# Reading a nanobody interface with an Xcc1710-like protein

The starting design is a nanobody (VHH) modelled against an Xcc1710-like domain-containing protein from Gammaproteobacteria, possibly a single domain of it.

Target sequence: MNFSLADSADGFNIQAFEPGEIRINERIFTRNLILTPEKLLEDWPAEDVASLQDTHFEAILELAPDILLLGTGERQIFPSAACYANLMSRRIGIEIMDTAAACRTYNILAAEDRRVAAALLLR

Starting design: DVQLVESGGGLVQPGGSLRLSCAASGRTDDLLAEGWFRQAPGKEREFIGAISLFLGIAYYALSEKGRFTISRDNSKNTLYLQMNSLRPEDTAVYYCAASLVVMTPEPELYDYWGQGTLVTVSS

Predicted structure:
């Protein structure tokens, strides 16, 4: 998997979100994605919560954050635990919430210099 | 490492209220979530709701929304379950549980469990 690296000292910042569209560092994205302050994966192949599998979280294993924020779209939906079992075995904390909440939480944790990753379903 | 002790159970009439407590002790700093489950005779353990200790966000099983409230007193490391409008079908052993890594409705993913406290709703 190939990540884009942040060009600014402030890293990737989520500036706006609505269902289906997210603005990060003045760029608009319309596909599901993963980000940390340092790295962005634009083409996260996850489609919805029901279809999540362990392979969708391989990028998170590589990033090795302290905590993953999983944005599940317009509503909080708990995926099958099988899809994130490998994250749990690595003691990566997992917070599951609607995507708007994940965006707000990501900005807070990133500003606190926390090792956070956000995996966001935009719809 | 973590000990959870429930209290506050007992006999209550239909329509009544009860407040359950779960005191946590030991190495509680690493906990991500605390939650409430219940188990009626002959049934599987059922999720009631949980709170993220990291984010302070609560989630409730859809069937229990509106009658039950989860809260926490962080200074006492104590989780509460306020139960209102109790019905005979609420009769069960109520358990608190804690997870190091995830807030989830899946009981198998909770690392620590209390002994349980019995709630009986009967005339």
């Amino acid at each position: 998997m190939n990540f884009s690296l942040a060009d600014s000292a402030d890293g990737f910042n989520i500036q706006a979100f609505e269902p289906g569209e997210i603005r990060i560092n003045e760029r608009i994205f319309t596909r599901n994605l993963i980000l940390t302050p340092e790295k962005l994966l634009e083409d996260w192949p996850a489609e919805d919560v029901a279809s999540l599998q362990d392979t969708h979280f391989e990028a998170i294993l590589e990033l090795a954050p302290d905590i993953l924020l999983l944005g599940t779209g317009e509503r909080q939906i708990f995926p099958s635990a099988a899809c994130y079992a490998n994250l749990m075995s690595r003691r990566i904390g997992i917070e599951i919430m609607d995507t708007a909440a994940a965006c707000r939480t990501y900005n807070i944790l990133a500003a606190e210099d926390r090792r956070v990753a956000a995996a966001l379903l935009l719809r | 490492d973590v000990q959870l002790v429930e209290s506050g159970g007992g006999l209550v009439q239909p329509g009544g209220s009860l407040r359950l407590s779960c005191a946590a002790s030991g190495r509680t700093d690493d906990l991500l979530a605390e939650g409430w489950f219940r188990q009626a005779p002959g049934k599987e353990r059922e999720f009631i709701g949980a709170i993220s200790l990291f984010l302070g966000i609560a989630y409730y099983a859809l069937s229990e929304k509106g009658r039950f409230t989860i809260s926490r007193d962080n200074s006492k490391n104590t989780l509460y379950l306020q139960m209102n409008s109790l019905r005979p079908e609420d009769t069960a052993v109520y358990y608190c549980a804690a997870s190091l890594v995830v807030m989830t409705p899946e009981p198998e993913l909770y690392d620590y469990w209390g002994q349980g406290t019995l709630v009986t709703v009967s005339s």

Numbering runs sequentially along each chain, without an antibody numbering scheme. The binder's CDR3 loop lies across the target's Phe78 and a helical surface bearing Ala81, Tyr84 and Met88, and forms a backbone hydrogen bond with target Ile94. CDR1 and CDR2 gather around the next strand residue, Glu95, with CDR2 also reaching target Ile67, Gln76 and nearby residues.

All structures and outcomes here are computed, and none has been measured. Each trial makes a replacement in the parent sequence, meaning the best design so far, and is compared with it.

## Trial 1: S52N

Q: Binder Ser52, in CDR2, hydrogen-bonds to target Glu95. What happens with asparagine in its place?

A: The variant is predicted to bind much more weakly, so serine stays. No reliable pose emerges to explain why, though the longer side chain may not fit where the small hydroxyl meets Glu95.

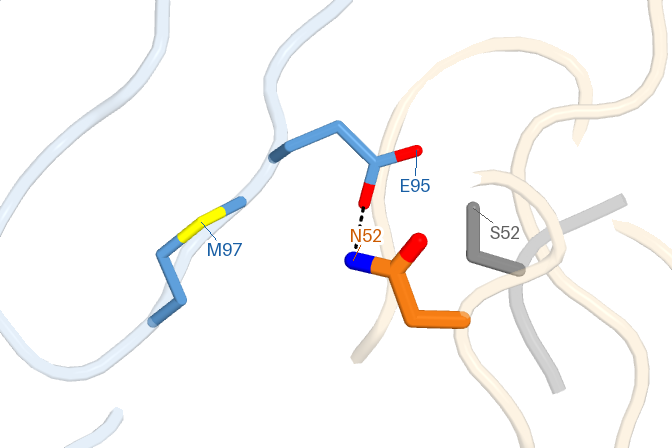
S52N beside target Glu95 and Met97, with the old side chain gray, the new one orange and target residues blue. These views use one predicted model apiece and draw its polar contacts as dashes; the text counts only contacts that most of the models share.

## Trial 2: M103A

Q: Binder Met103, in CDR3, rests against target Phe78. What does trimming it to alanine do?

A: The replacement is computed to be favorable and enters the parent sequence. Ala103 only grazes Phe78, but binder Leu32 gains contact with target Gly93 and Ile94, and binder Glu106 with target Ala81. Removing bulk may let the loops settle closer.

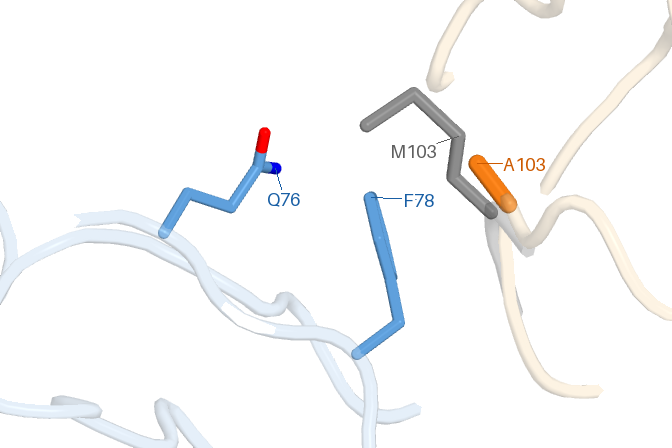
M103A with target Gln76 and Phe78.

## Trial 3: L109M

Q: Binder Leu109, in CDR3, sits on the target's helical Ala81, Tyr84 and Met88. How does methionine compare?

A: Predicted binding is about the same, and leucine is retained. Methionine touches the same residues, suggesting that either hydrophobic side chain can cover this patch.

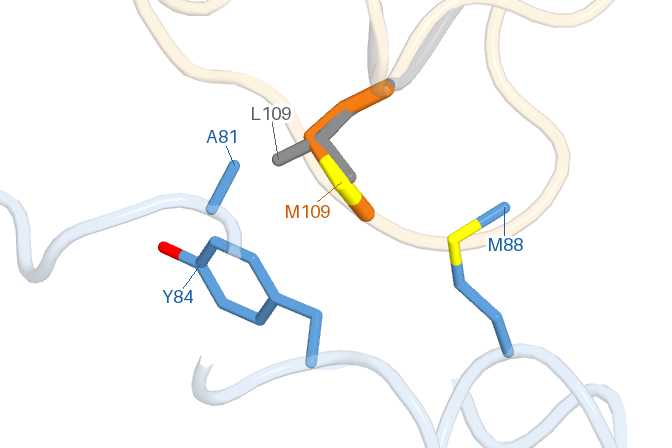
L109M with target Ala81, Tyr84 and Met88.

## Trial 4: L100D

Q: Binder Leu100, in CDR3, just brushes target Arg91. What follows from putting aspartate there?

A: This is computed to be strongly unfavorable and is dropped. Asp100 finds no lasting target contact, despite the nearby positive charge. Target Ile94 gains contact with binder Val101 but loses binder Leu32, and binder Glu108 leaves target Ala81. Leucine may support the shape of CDR3 in a way a charged group cannot.

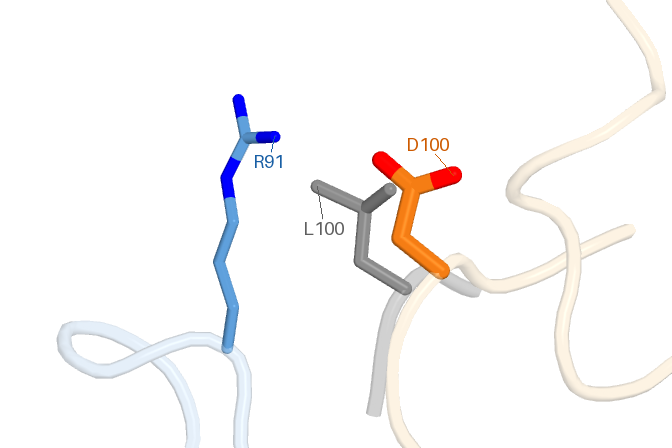
L100D with target Arg91.

## Trial 5: L55V

Q: Binder Leu55, in CDR2, lies against target Glu95 and Thr105. How does valine fare?

A: Much weaker binding is predicted, so the parent sequence stands. Valine keeps the same partners, while binder Glu106 and Glu108 lose contact with target Ala81. The local contacts do not explain so large an effect.

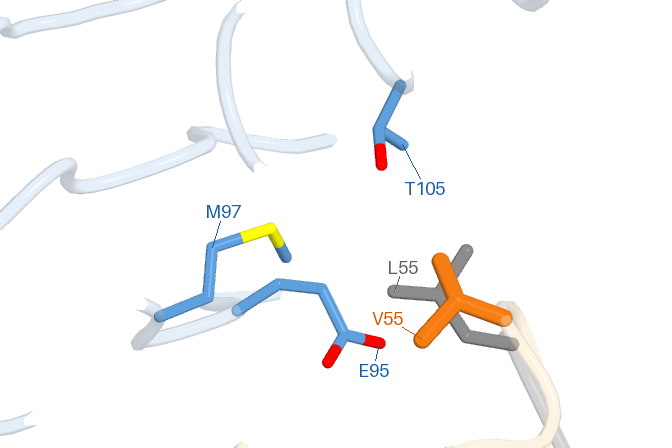
L55V with target Glu95, Met97 and Thr105.

## Trial 6: V101I

Q: Binder Val101, in CDR3, touches target Met88 and shares a backbone hydrogen bond with target Ile94. What does isoleucine change?

A: The variant is predicted to bind more tightly and becomes the parent sequence. Ile101 keeps those interactions and also reaches target Tyr84, Leu87, Arg91 and Ile92, although binder Leu32 loses Ile94. The extra carbon probably fills space between the target's helix and strand.

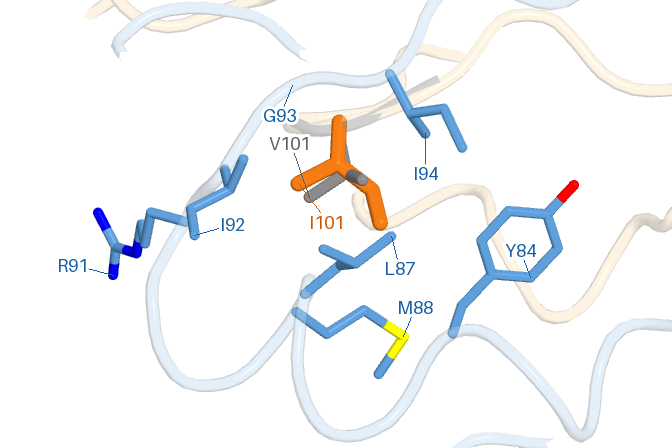
V101I with target Tyr84, Leu87, Met88, Arg91, Ile92 and Ile94.

## Trial 7: I101P

Q: Binder Ile101 now nestles among those residues, its backbone bonded to target Ile94. What is the effect of proline?

A: Proline is computed to be highly unfavorable, and isoleucine remains. The complex cannot be modelled with confidence. Proline lacks a backbone NH and restricts loop geometry, either of which could disrupt pairing with Ile94.

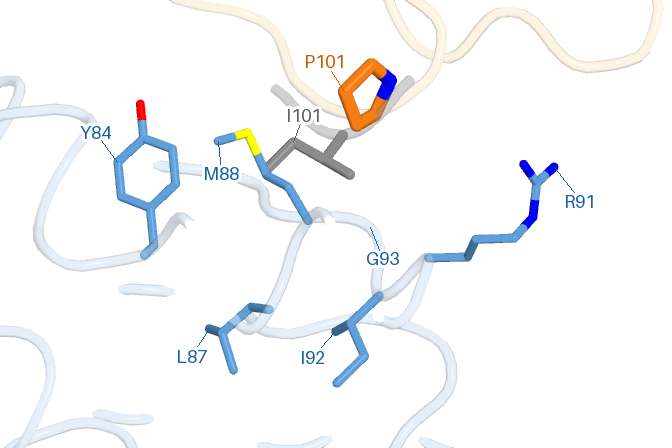
I101P with target Tyr84, Leu87, Met88, Arg91 and Ile92.

## Trial 8: L109E

Q: Binder Leu109 still covers target Ala81, Tyr84 and Met88. What if it becomes glutamate?

A: This variant is predicted to bind far more weakly and is set aside. Its placement on the target is uncertain. Since methionine is tolerated here, the likely problem is burying a charge against a largely nonpolar surface.

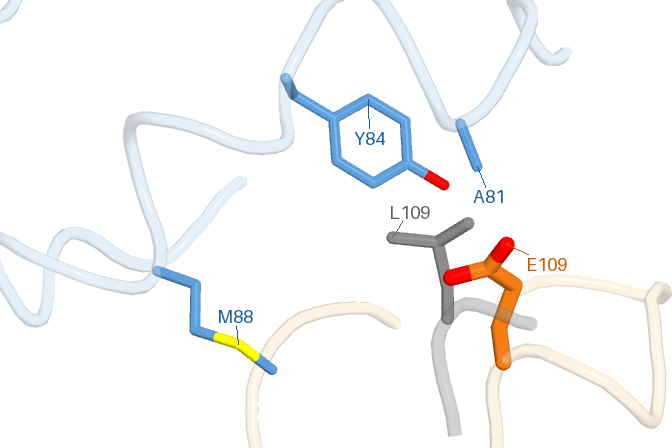
L109E with target Ala81, Tyr84 and Met88.

## Trial 9: L32V

Q: Binder Leu32, in CDR1, leans on target Gly93. How does valine perform here?

A: The replacement is computed to be very unfavorable and is not kept. Val32 still touches Gly93, but binder Phe54 loses target Glu95, and binder Ile101 trades target Tyr84 and Arg91 for packing against Ile94. Binder Tyr59 gains a hydrogen bond to the target's Ile96 backbone. The shorter side chain may shift how the whole binder sits.

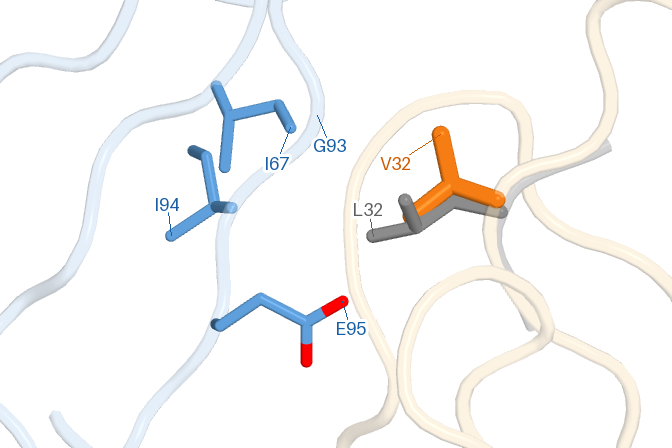
L32V with target Ile67, Gly93, Ile94 and Glu95.

## Trial 10: F54L

Q: Binder Phe54, in CDR2, contacts the target's Ile67, Glu95, Leu109 and Arg114. What results from substituting leucine?

A: Binding is predicted to be far weaker, so phenylalanine stays. Leu54 retains only Ile67. Binder Ile101 also loses target Arg91 and Ile92, while binder Tyr59 gains a hydrogen bond to Glu95. The broad aromatic ring apparently spans a surface that leucine cannot.

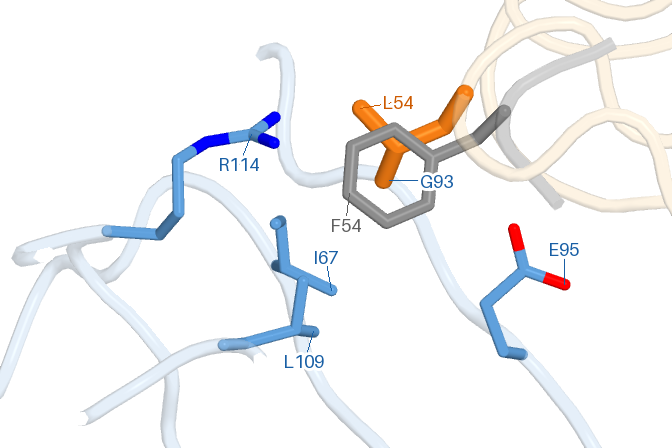
F54L with target Ile67, Glu95, Leu109 and Arg114.

## Trial 11: E106S

Q: Binder Glu106, in CDR3, meets target Ala81. What does serine do there?

A: The computed effect is roughly neutral, leaving the parent sequence as it is. Ser106 hardly reaches Ala81, which suggests that this contact contributes little.

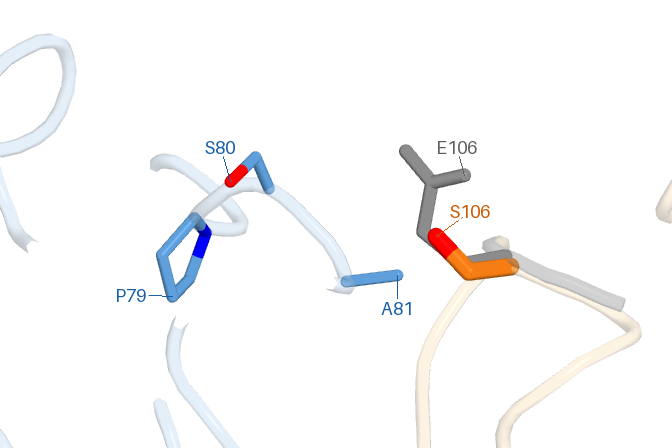
E106S with target Pro79, Ser80 and Ala81.

## Trial 12: L32W

Q: Binder Leu32 still rests on target Gly93. How does tryptophan perform here?

A: Tighter binding is predicted, and L32W is carried forward. Trp32 lies against target Ile67, Gly93 and Glu95, and hydrogen-bonds to Glu95 and the Ile94 backbone. Together with the valine result, this suggests that the position rewards reach across the strand, helped by polar contacts.

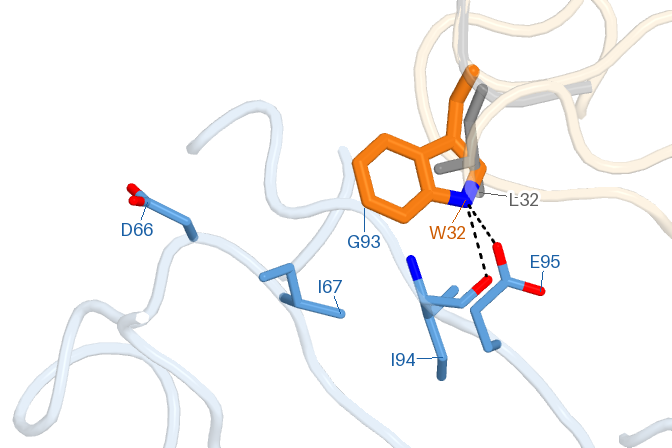
L32W with target Asp66, Ile67, Gly93, Ile94 and Glu95.

## Trial 13: T104S

Q: Binder Thr104, in CDR3, lightly touches target Phe78 and Tyr84. What happens with serine?

A: Predicted binding is essentially unchanged, and threonine is kept. Ser104 skims only Phe78. Binder Val102 gains target Ile96, while binder Ile101 loses target Leu87 and Ile92. Threonine's methyl group seems to matter little overall.

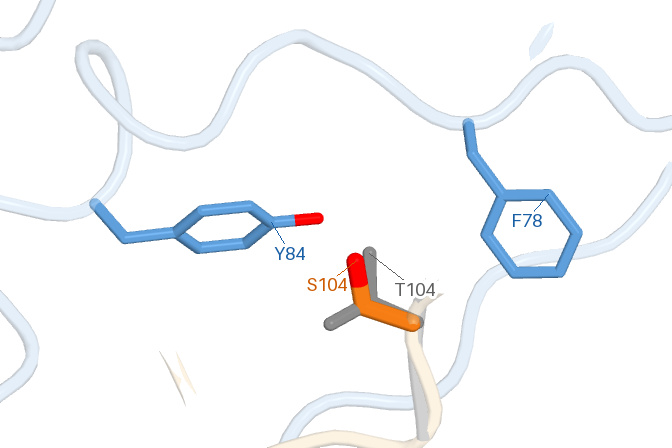
T104S with target Phe78 and Tyr84.

## Trial 14: E34M

Q: Binder Glu34, in CDR1, has no consistent contact with the target. What does methionine change?

A: The replacement is computed to be about neutral and is not adopted. Met34 makes no lasting contact either, probably explaining the tolerance. Elsewhere, binder Val102 picks up target Ile96, and binder Ile101 loses target Leu87.

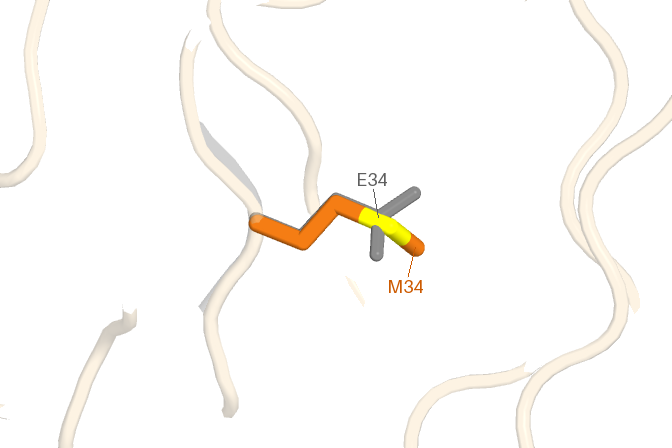
E34M, with no target residue close enough to be drawn.

## Trial 15: Y59R

Q: Binder Tyr59, in CDR2, lies along target Gln76 and Phe78. How does arginine compare?

A: The variant is predicted to bind about as tightly, so tyrosine remains. Arg59 keeps those contacts and hydrogen-bonds to the target's Ile96 backbone. Binder Val102 again gains Ile96, and binder Ile101 loses target Leu87. The cost of stripping water from arginine may offset the new bond.

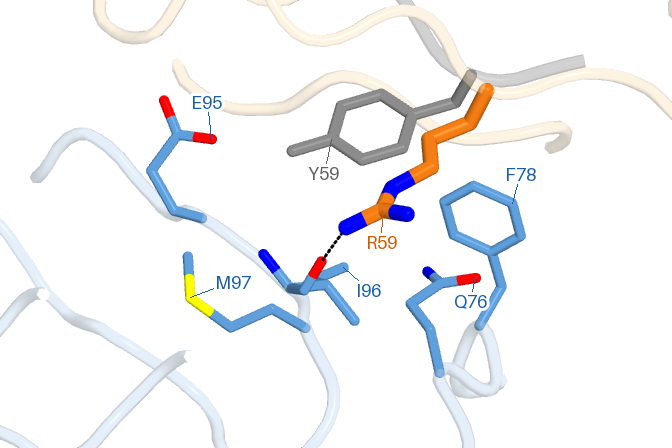
Y59R with target Gln76, Phe78 and Ile96.

## The best design and what the target wants

The best design carries M103A, V101I and L32W. It is predicted to bind much more tightly than the starting design, and its interface is modelled with confidence.

Final sequence: DVQLVESGGGLVQPGGSLRLSCAASGRTDDLWAEGWFRQAPGKEREFIGAISLFLGIAYYALSEKGRFTISRDNSKNTLYLQMNSLRPEDTAVYYCAASLIVATPEPELYDYWGQGTLVTVSS

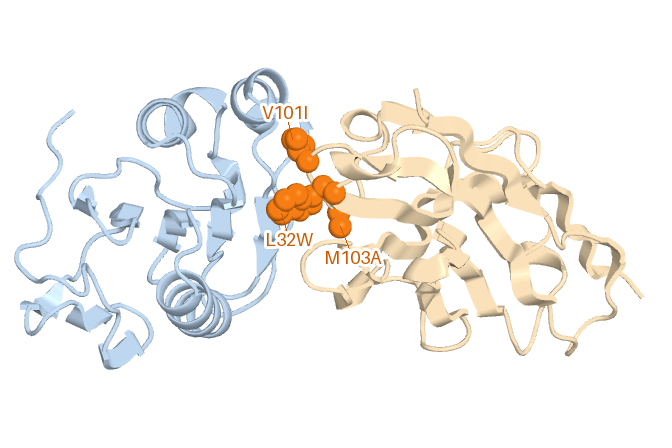
The whole final complex, with the target pale blue, the binder pale orange and side chains that differ from the start as orange spheres.

The predictions favor a binder that engages both the target's Ile94–Glu95 strand and the helical surface beside it. At binder position 101, they favor isoleucine, with a backbone able to pair with Ile94. Around Glu95, they favor large aromatic side chains at binder positions 32 and 54, a small hydrogen-bonding serine at 52 and leucine at 55. Over the helix, binder position 109 suits leucine or methionine, while near target Phe78, position 103 does better with alanine than methionine. Binder Val102 and Pro105 also make contacts, but their preferences are untested.

Binder positions 34, 59, 104 and 106 tolerate the replacements tried. The predictions argue against acidic side chains at 100 or 109, proline at 101, asparagine at 52, and smaller hydrophobic side chains at 32, 54 or 55.